Q: What is the target, and where does the binder sit?

A: It is the cAMP-binding domain of a CRP protein or a regulatory subunit of cAMP-dependent protein kinases, from Tissierella praeacuta. The site is a largely hydrophobic helical surface with neighboring strands and loops. Every structure and outcome here is predicted, and none is measured.

Q: The target sequence is: MLNNCVLFKGLEPAYIQQLLDCVQSATKIYGCGELIWTPFESNSKIGIILKGKVTVYANLYCGNEIIINQLCNNDIIGLSCPWSGNKVFPAFIKTNCECTILFLTQQSLLKLFELDCTIFNNFMVYISSRLRYLISKIELLAISNTKERLLCFICQQIKHKEDRIKLNKSKLINQLSISHASLYRALNQLENEQYIKKHSDGSISLKLDLNNR

The starting minibinder, of 67 residues, is: SSFFEEIAQGLYEIGRALARILAKLIVKPMEKLARRRRRRRKRLTDDEVEELIEELTDLFVAQYVGQ

This is the structural model for those sequences.
């Protein structure tokens, strides 16, 4: 039922159909194993899966194929595409079974926003949640990269005969191209994880446990 | 339509900018390590590094912003 689609959340199915009757749409049926989307074409429309399952996959620069997502009933294909300024969608979409897909153009989607602002609010809420998720992935990776780079730097500075080093935090921020907050968080995490010990004179040493790794 | 379209396009641009930051966080450290090893035949040019960043940016937009 279309009210399980994120765009139409909170609306009754009969009312959703009335709204869809006011815009241009196209329903298409695909057999199993068909390519419905390729990165060779610009695309300003979305697809809503009415029935079936599809796989979204991409070819990486290294030539390997990866699965990005698997989508099923009421999921939306290509929600970013109408707003991308004619950039191509960078992935293939292939059906796993017989599929029925409702296509809406950018113009139809904009008209739906005008007909009932609940649809626009649902779009805003969904995109905002995706942006917050992306920000959290950036933060996680930035901290992980900083920890590894910082630990590697500390290990390189400490030779077998030297127990401690003093870090110039301002130089490290510049050398590693990181924020002060990121450096502070990375140092705290390395200490909490028992890779380093901070001393009262501002020096840092490696923990003995690193010898067992 | 121009109000809704401008906001939607703005959200897309924010998402793409964030996706590019994520892509750089993956690519830049790997290129820096390759330069330090001084490998002759496996080095990427600056243009190839930028192309990889753009490819990953597009992928992350598809994965995180638009499916």
């Amino acid at each position: 039922m279309l009210n399980n689609c994120v765009l139409f959340k909170g609306l009754e199915p009969a009312y959703i159909q009335q709204l869809l009757d006011c815009v241009q749409s196209a329903t298409k049926i695909y057999g199993c194993g068909e390519l419905i989307w390729t990165p060779f074409e610009s695309n300003s429309k979305i697809g809503i899966i009415l029935k079936g399952k599809v796989t979204v996959y991409a070819n990486l620069y290294c030539g390997n194929e990866i699965i990005i997502n698997q989508l099923c009933n009421n999921d939306i294909i290509g929600l970013s595409c109408p707003w991308s300024g004619n950039k191509v969608f960078p992935a293939f979409i292939k059906t796993n079974c017989e599929c029925t897909i409702l296509f809406l153009t950018q113009q139809s989607l904009l008209k739906l926003f005008e007909l009932d602002c609940t649809i626009f609010n649902n779009f805003m809420v969904y995109i905002s949640s995706r942006l917050r998720y992306l920000i959290s992935k950036i933060e996680l990776l930035a901290i992980s990269n900083t920890k590894e780079r910082l630990l590697c730097f500390i290990c390189q500075q400490i030779k077998h005969k030297e127990d401690r080093i003093k870090l110039n935090k301002s130089k490290l921020i510049n050398q590693l191209s990181i924020s002060h907050a990121s450096l502070y968080r990375a140092l705290n995490q390395l200490e909490n994880e028992q890779y380093i010990k901070k001393h009262s004179d501002g020096s840092i040493s490696l923990k003995l446990d690193l010898n067992n790794r | 339509s121009s109000f809704f379209e401008e906001i939607a396009q703005g959200l897309y641009e924010i998402g793409r900018a964030l996706a590019r930051i994520l892509a750089k966080l993956i690519v830049k450290p790997m290129e820096k390590l390759a330069r330090r090893r001084r490998r002759r035949r496996k080095r990427l040019t600056d243009d190839e590094v930028e192309e990889l960043i753009e490819e990953l940016t597009d992928l992350f937009v598809a994965q995180y912003v638009g499916q």

How do they meet?

A: On binder helix 1, F4, I7, A8 and L11 cover the area around target W83, F120 and M124, while L18, L22 and L25 follow the target helix bearing I138 and L141. Binder helix 2 runs past target Y61 and P90 toward R130, ending in a short tail.

Q: With that as the current lead, the first step makes the binder replacements R16Y, A19W and L59I. What happens?

A: Predicted binding is far weaker, and the binder has no reliable placement. Beforehand, binder R16 lies by the like-charged target K87, A19 grazes target L134, and L59 lightly meets target A58, L60, I68 and P90. Without trustworthy new contacts, the cause stays open.

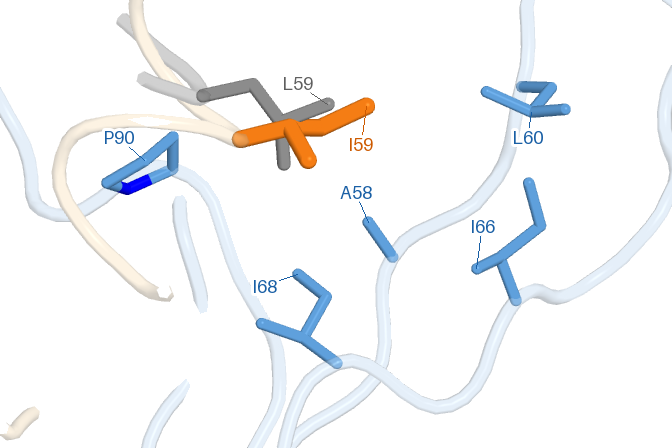
Binder L59I near target A58, L60, I68 and P90, with the old side chain gray, the new one orange and target residues blue. Each close-up shows one of several predicted models, with close polar atoms joined by dashes; a bond that most other predictions lack is treated as absent in the text.

Q: What about F3P with Q67L?

A: Computed binding goes up sharply. Binder position 3 has no lasting contact either way. In the tail, Q67 only brushes the target, whereas L67 rests against target W37 and F89, and binder Y12 and V61 also reach that F89. Leucine plausibly suits these aromatic rings better than a polar amide, though its effect is not isolated. Both replacements enter the current lead.

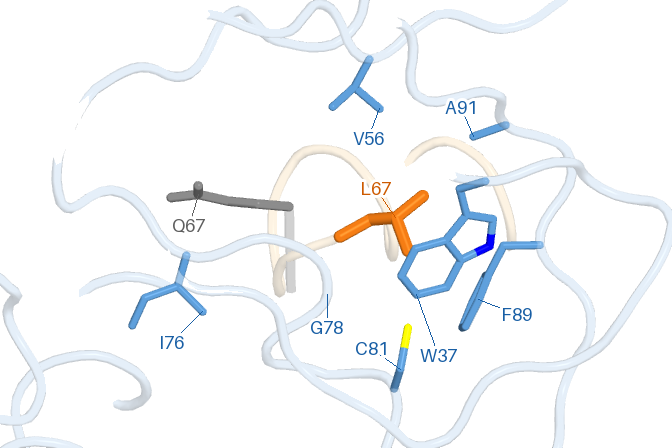
Binder Q67L with target W37, V56, I76 and F89.

Q: And L22Y with V65L?

A: Predicted binding is essentially unchanged. Binder Y22 keeps leucine's contacts with target I138 and L141 and adds L134 and K137. On helix 2, position 65 still only skims the area around target I127. Wider contact brings no evident gain, so neither is kept.

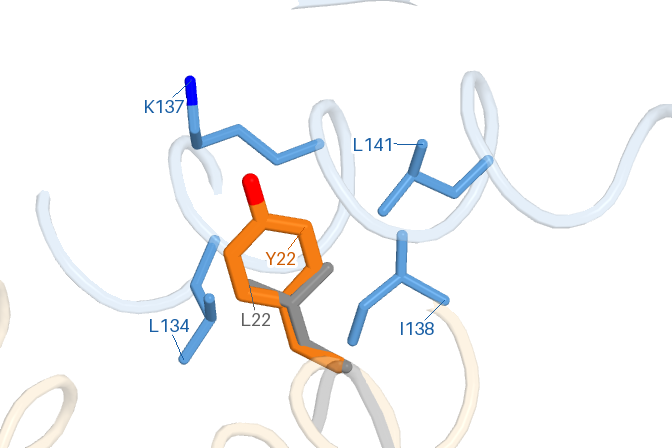
Binder L22Y beside target L134, K137, I138 and L141.

Q: How do A8L and P29Q fare, both on helix 1?

A: They greatly reduce predicted binding. Binder A8 nestles against target W83 and F123, and leucine also reaches F113 and F120. Position 29 stays peripheral. The binder shifts, its Y12 and V61 leave target F89, and its D58 loses a salt bridge to target K87. Those losses may outweigh the added packing.

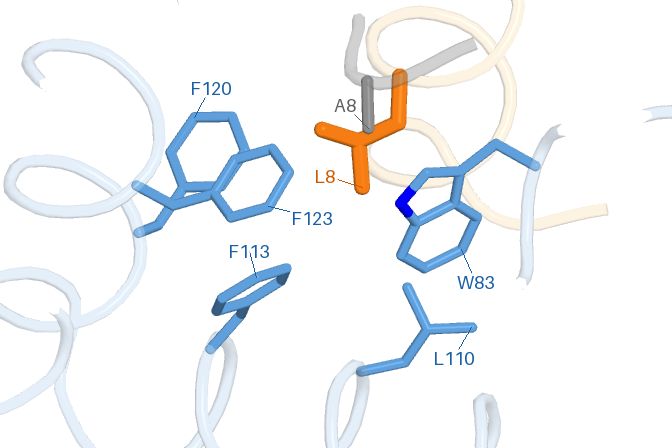
Binder A8L among target W83, F113, F120 and F123.

Q: What do Q9L, L22W and G66V do?

A: Computed binding drops steeply. Binder position 9 loosens from target W83, and W22 trades target I138 and L141 for L134 and K137. In the tail, G66 hydrogen-bonds to target S80, while V66 bonds to the backbone of target G78 and L79 and lies against C81 and F89. With three regions changing, no single replacement can be blamed.

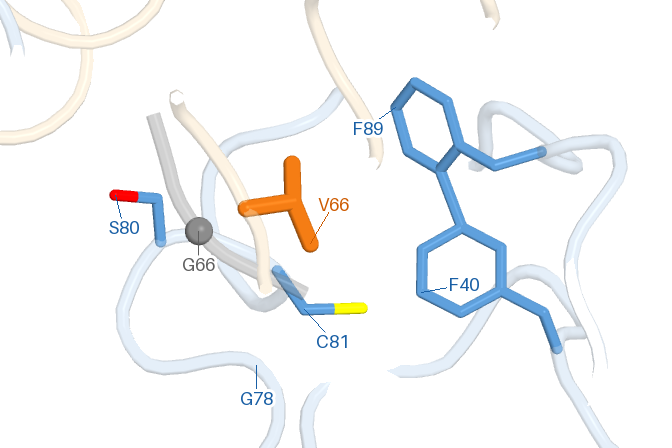
Binder G66V near target G78, S80, C81 and F89.

Q: Suppose the step is I7V, A19K and L22K?

A: Predicted binding is much weaker, with no dependable arrangement of the complex. In the current lead, I7 touches target F120 and M124, A19 is near target L134, and L22 meets target I138 and L141. Trimming one side chain while adding two charges along this nonpolar face may be too much together.

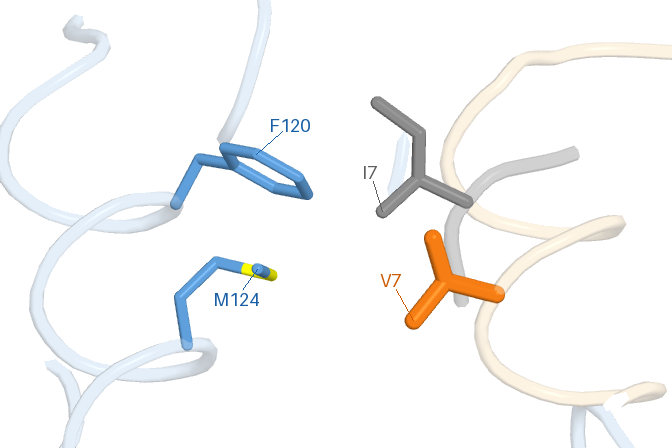
Binder I7V, laid onto the earlier design's pose, with target F120 and M124.

Q: What follows from E5W, R16Q and Y64E?

A: Computed binding goes far down, and the binder's position becomes uncertain. The step alters E5, which lies against target L110, R16 near target K87, and Y64, whose ring meets target Y133, L134 and K137. Any relief from removing the charge beside K87 is apparently insufficient.

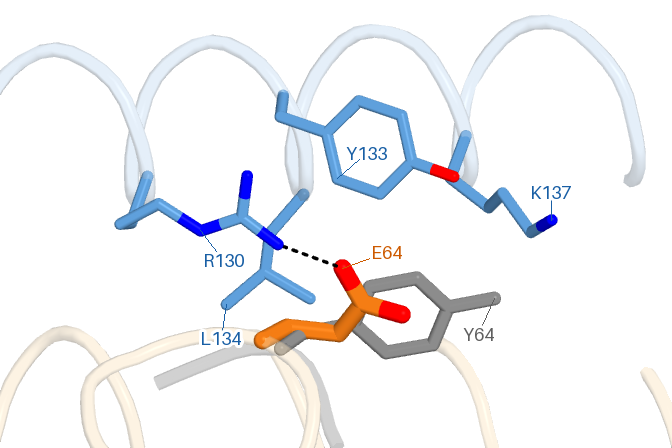
Binder Y64E with target R130, Y133, L134 and K137.

Q: How about L22W, A62M and G66K?

A: Predicted binding is reduced. Binder W22 adds target L134 and K137 to leucine's contacts, and M62 reaches target F89 and A91, where alanine only grazes I68. However, K66 loses glycine's hydrogen bonds to target S80, and the binder moves, taking its Y12 and V61 off target F89. The looser tail may offset the new packing.

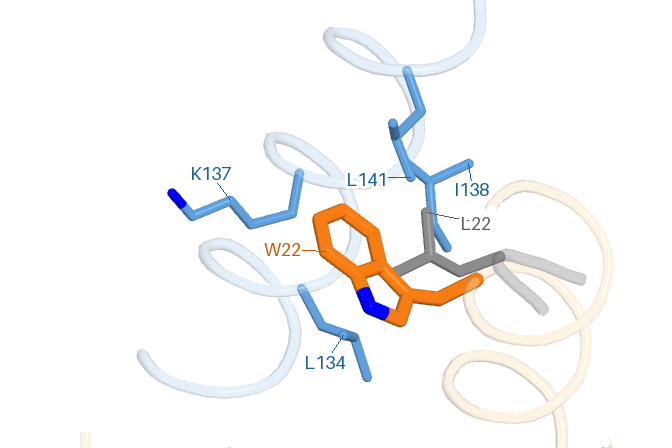
Binder L22W alongside target L134, K137, I138 and L141.

Q: And A8R with Y64D?

A: This pair makes predicted binding far weaker, leaving no credible bound model. Arginine puts a long, charged side chain where alanine meets target W83 and F123, and aspartate removes the ring lying on target Y133, L134 and K137. Burying charge is usually costly, which is one possible explanation.

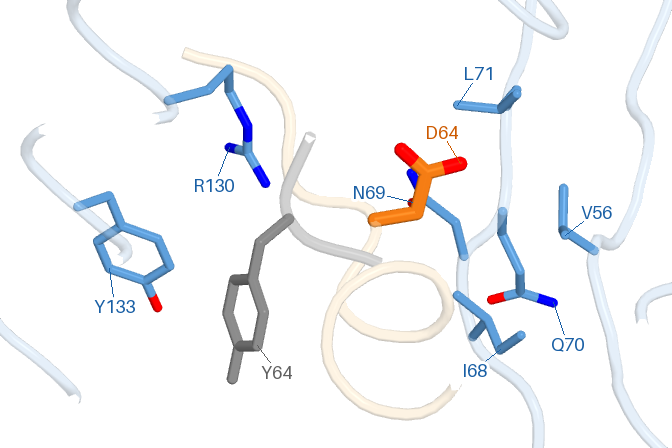
Binder Y64D, laid onto the earlier design's pose, with target I68, N69, R130 and Y133.

Q: What comes of E55Q and L67F?

A: Computed binding holds about level. Binder E55 leans on target Y61, whereas Q55 hydrogen-bonds to the backbone of target N59 and Y61 and touches L60. Binder F67 exchanges target W37 and F89 for V56 and L71, and binder Y12 and V61 also leave that F89. Gains and losses may cancel, and the current lead stands.

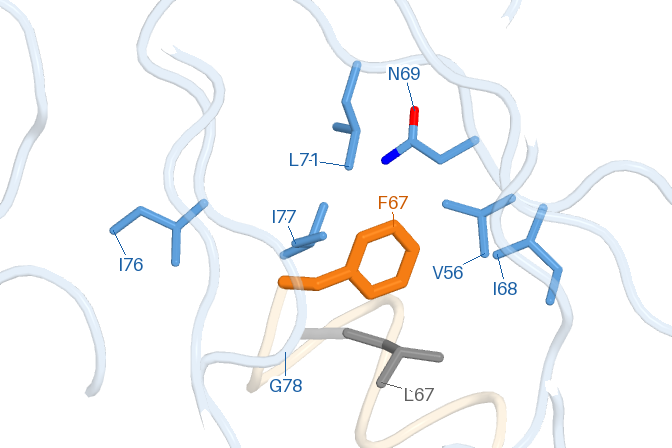
Binder L67F near target V56, I68, L71 and I76.

Q: What is the effect of I21V and Y64Q?

A: Predicted binding is weaker. Binder V21 still touches target I138. Q64 keeps the backbone hydrogen bond to target R130 and adds another, and still meets target Y133 and L134, but loses K137. The extra hydrogen bond seemingly does not compensate for two smaller side chains.

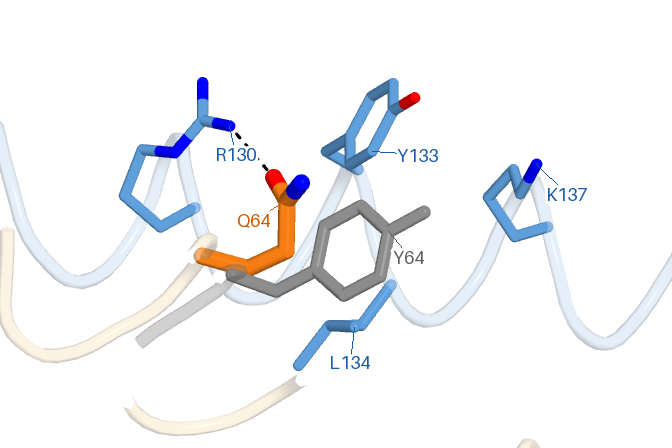
Binder Y64Q beside target R130, Y133, L134 and K137.

Q: What about P29Q, E55Q and A62I together?

A: Predicted binding is improved. Where binder A62 only grazes target I68, isoleucine fits against I68, F89 and P90. Q55 again bonds to the backbone of target N59 and Y61; its amide can donate hydrogen bonds, unlike charged glutamate. Q29 makes no lasting contact. The binder shifts, bringing its E48 and E51 onto target Y61 and its L59 onto target A58, while its D58 loses the salt bridge. Better seating of helix 2 is a likely reason, and all three replacements join the current lead.

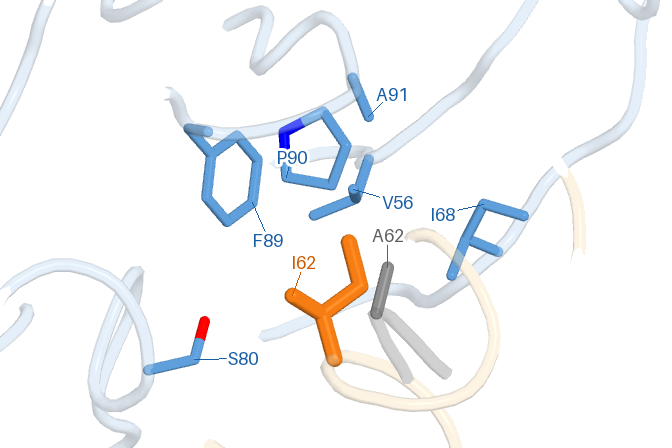
Binder A62I among target I68, F89, P90 and A91.

Q: On that design, what do A8L and L59F give?

A: A large fall in computed binding. Binder L8 again adds target F113 and F120. F59 keeps target A58 and I68 but loses P90. Binder E48 and E51 leave target Y61, and Q55 loses its bond to target N59, suggesting that the combined bulk unsettles helix 2.

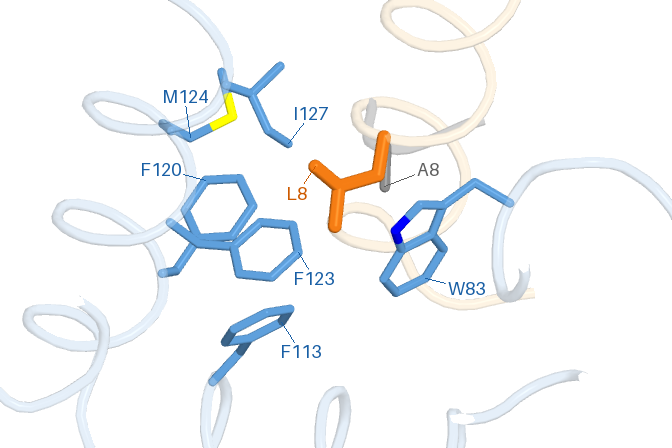
Binder A8L with target W83, F113, F120 and F123.

Q: How do L22Y and V65L behave in this background?

A: Predicted binding stays about the same. Binder L22 already reaches target L134, I138 and L141, so tyrosine adds only K137. V65 sits against target L131, which L65 merely brushes. Neither is carried forward.

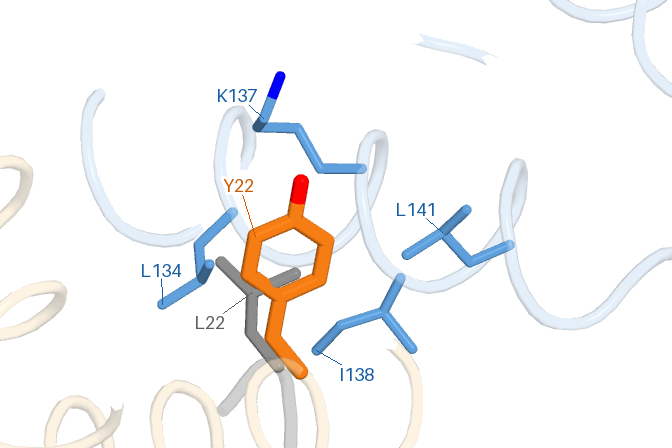
Binder L22Y near target L134, K137, I138 and L141.

Q: And A8L, L22Y and Y64E combined?

A: Computed binding is roughly unchanged. Binder L8 adds target F113, this time without F120, and Y22 adds target K137. E64 gives up target Y133 but keeps the backbone bond to R130 and forms a salt bridge with K137, which may compensate for the ring. So A8L and Y64E, both seen in large losses, are tolerable here, although the contacts do not fully explain why. The current lead remains.

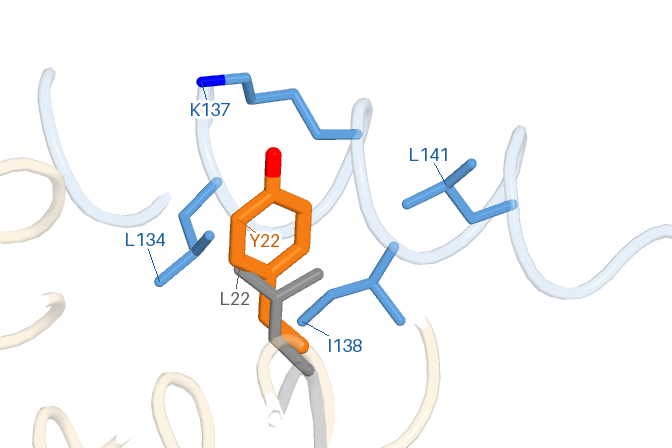
Binder L22Y with target L134, K137, I138 and L141.

Q: What happens with L52K, D58K and Y64S?

A: Predicted binding is greatly reduced. Binder position 52 moves from target L60 to a hydrogen bond with Y61, and K58 loses aspartate's contact with target P90. S64 retains target R130 and L134 but not Y133 or K137. Binder E48 and E51 also leave target Y61, so helix 2 appears to loosen at several points.

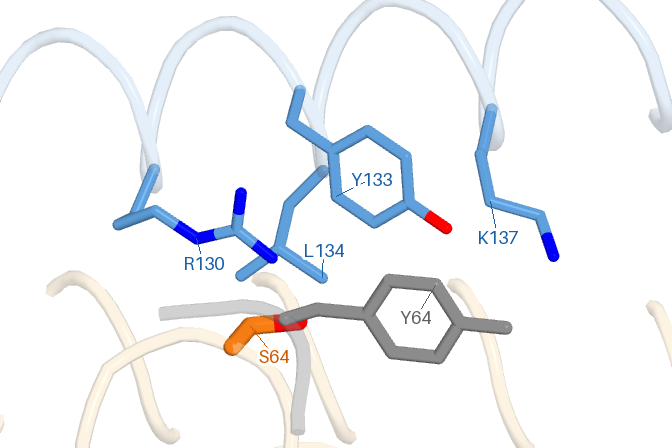
Binder Y64S near target R130, Y133, L134 and K137.

Q: And with I7R, L18M and L22K?

A: Computed binding goes down. Binder R7 keeps target F120 but loses M124, and M18 keeps target L134 but loses I135 and I138. K22 preserves leucine's contacts, presumably through its hydrocarbon stem. Binder L67 also loses its hydrogen bonds to target S80. Thinner hydrophobic packing along helix 1 may contribute.

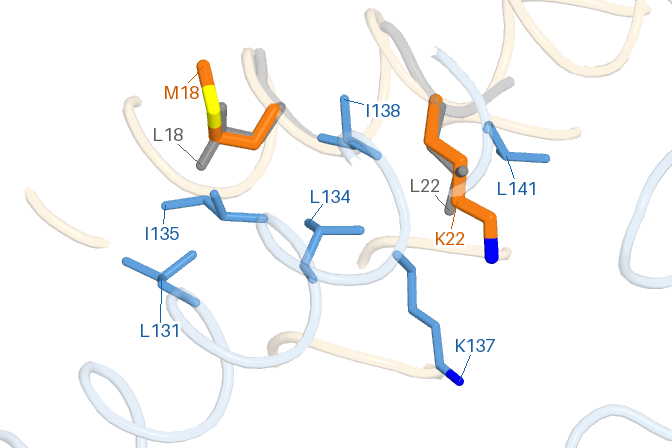
Binder L22K and L18M with target L134, I135, I138 and L141.

Q: Which design is best overall?

A: The one carrying F3P, P29Q, E55Q, A62I and Q67L, with far stronger predicted binding than the start: SSPFEEIAQGLYEIGRALARILAKLIVKQMEKLARRRRRRRKRLTDDEVEELIEQLTDLFVIQYVGL

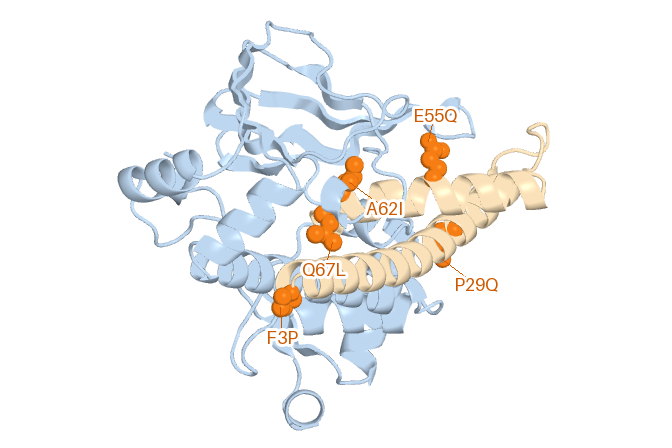
The final complex, with the target pale blue, the binder pale orange and side chains differing from the start as orange spheres.

Q: What does this target want from a binder?

A: The predictions favor a hydrophobic face on binder helix 1: F4, I7, A8 and L11 against the target patch around W83, F120 and M124, and L18, I21, L22 and L25 along target L134 to A142. Alanine is the safer choice at binder position 8, since leucine is tolerated in only one combination. Leucine suffices at 22.

On binder helix 2, they favor an amide at 55 facing the target backbone together with isoleucine at 62 against target I68, F89 and P90. Tyrosine suits binder position 64, though glutamate paired with target K137 serves in one setting. In the tail they favor leucine at 67, which ends up against target L79, F123 and I127, its backbone bonded to S80.

They disfavor combinations that put positive charge on helix 1's hydrophobic face, replace binder G66, or add bulk while displacing existing contacts. Because every step combines replacements, these preferences for individual positions remain inferences.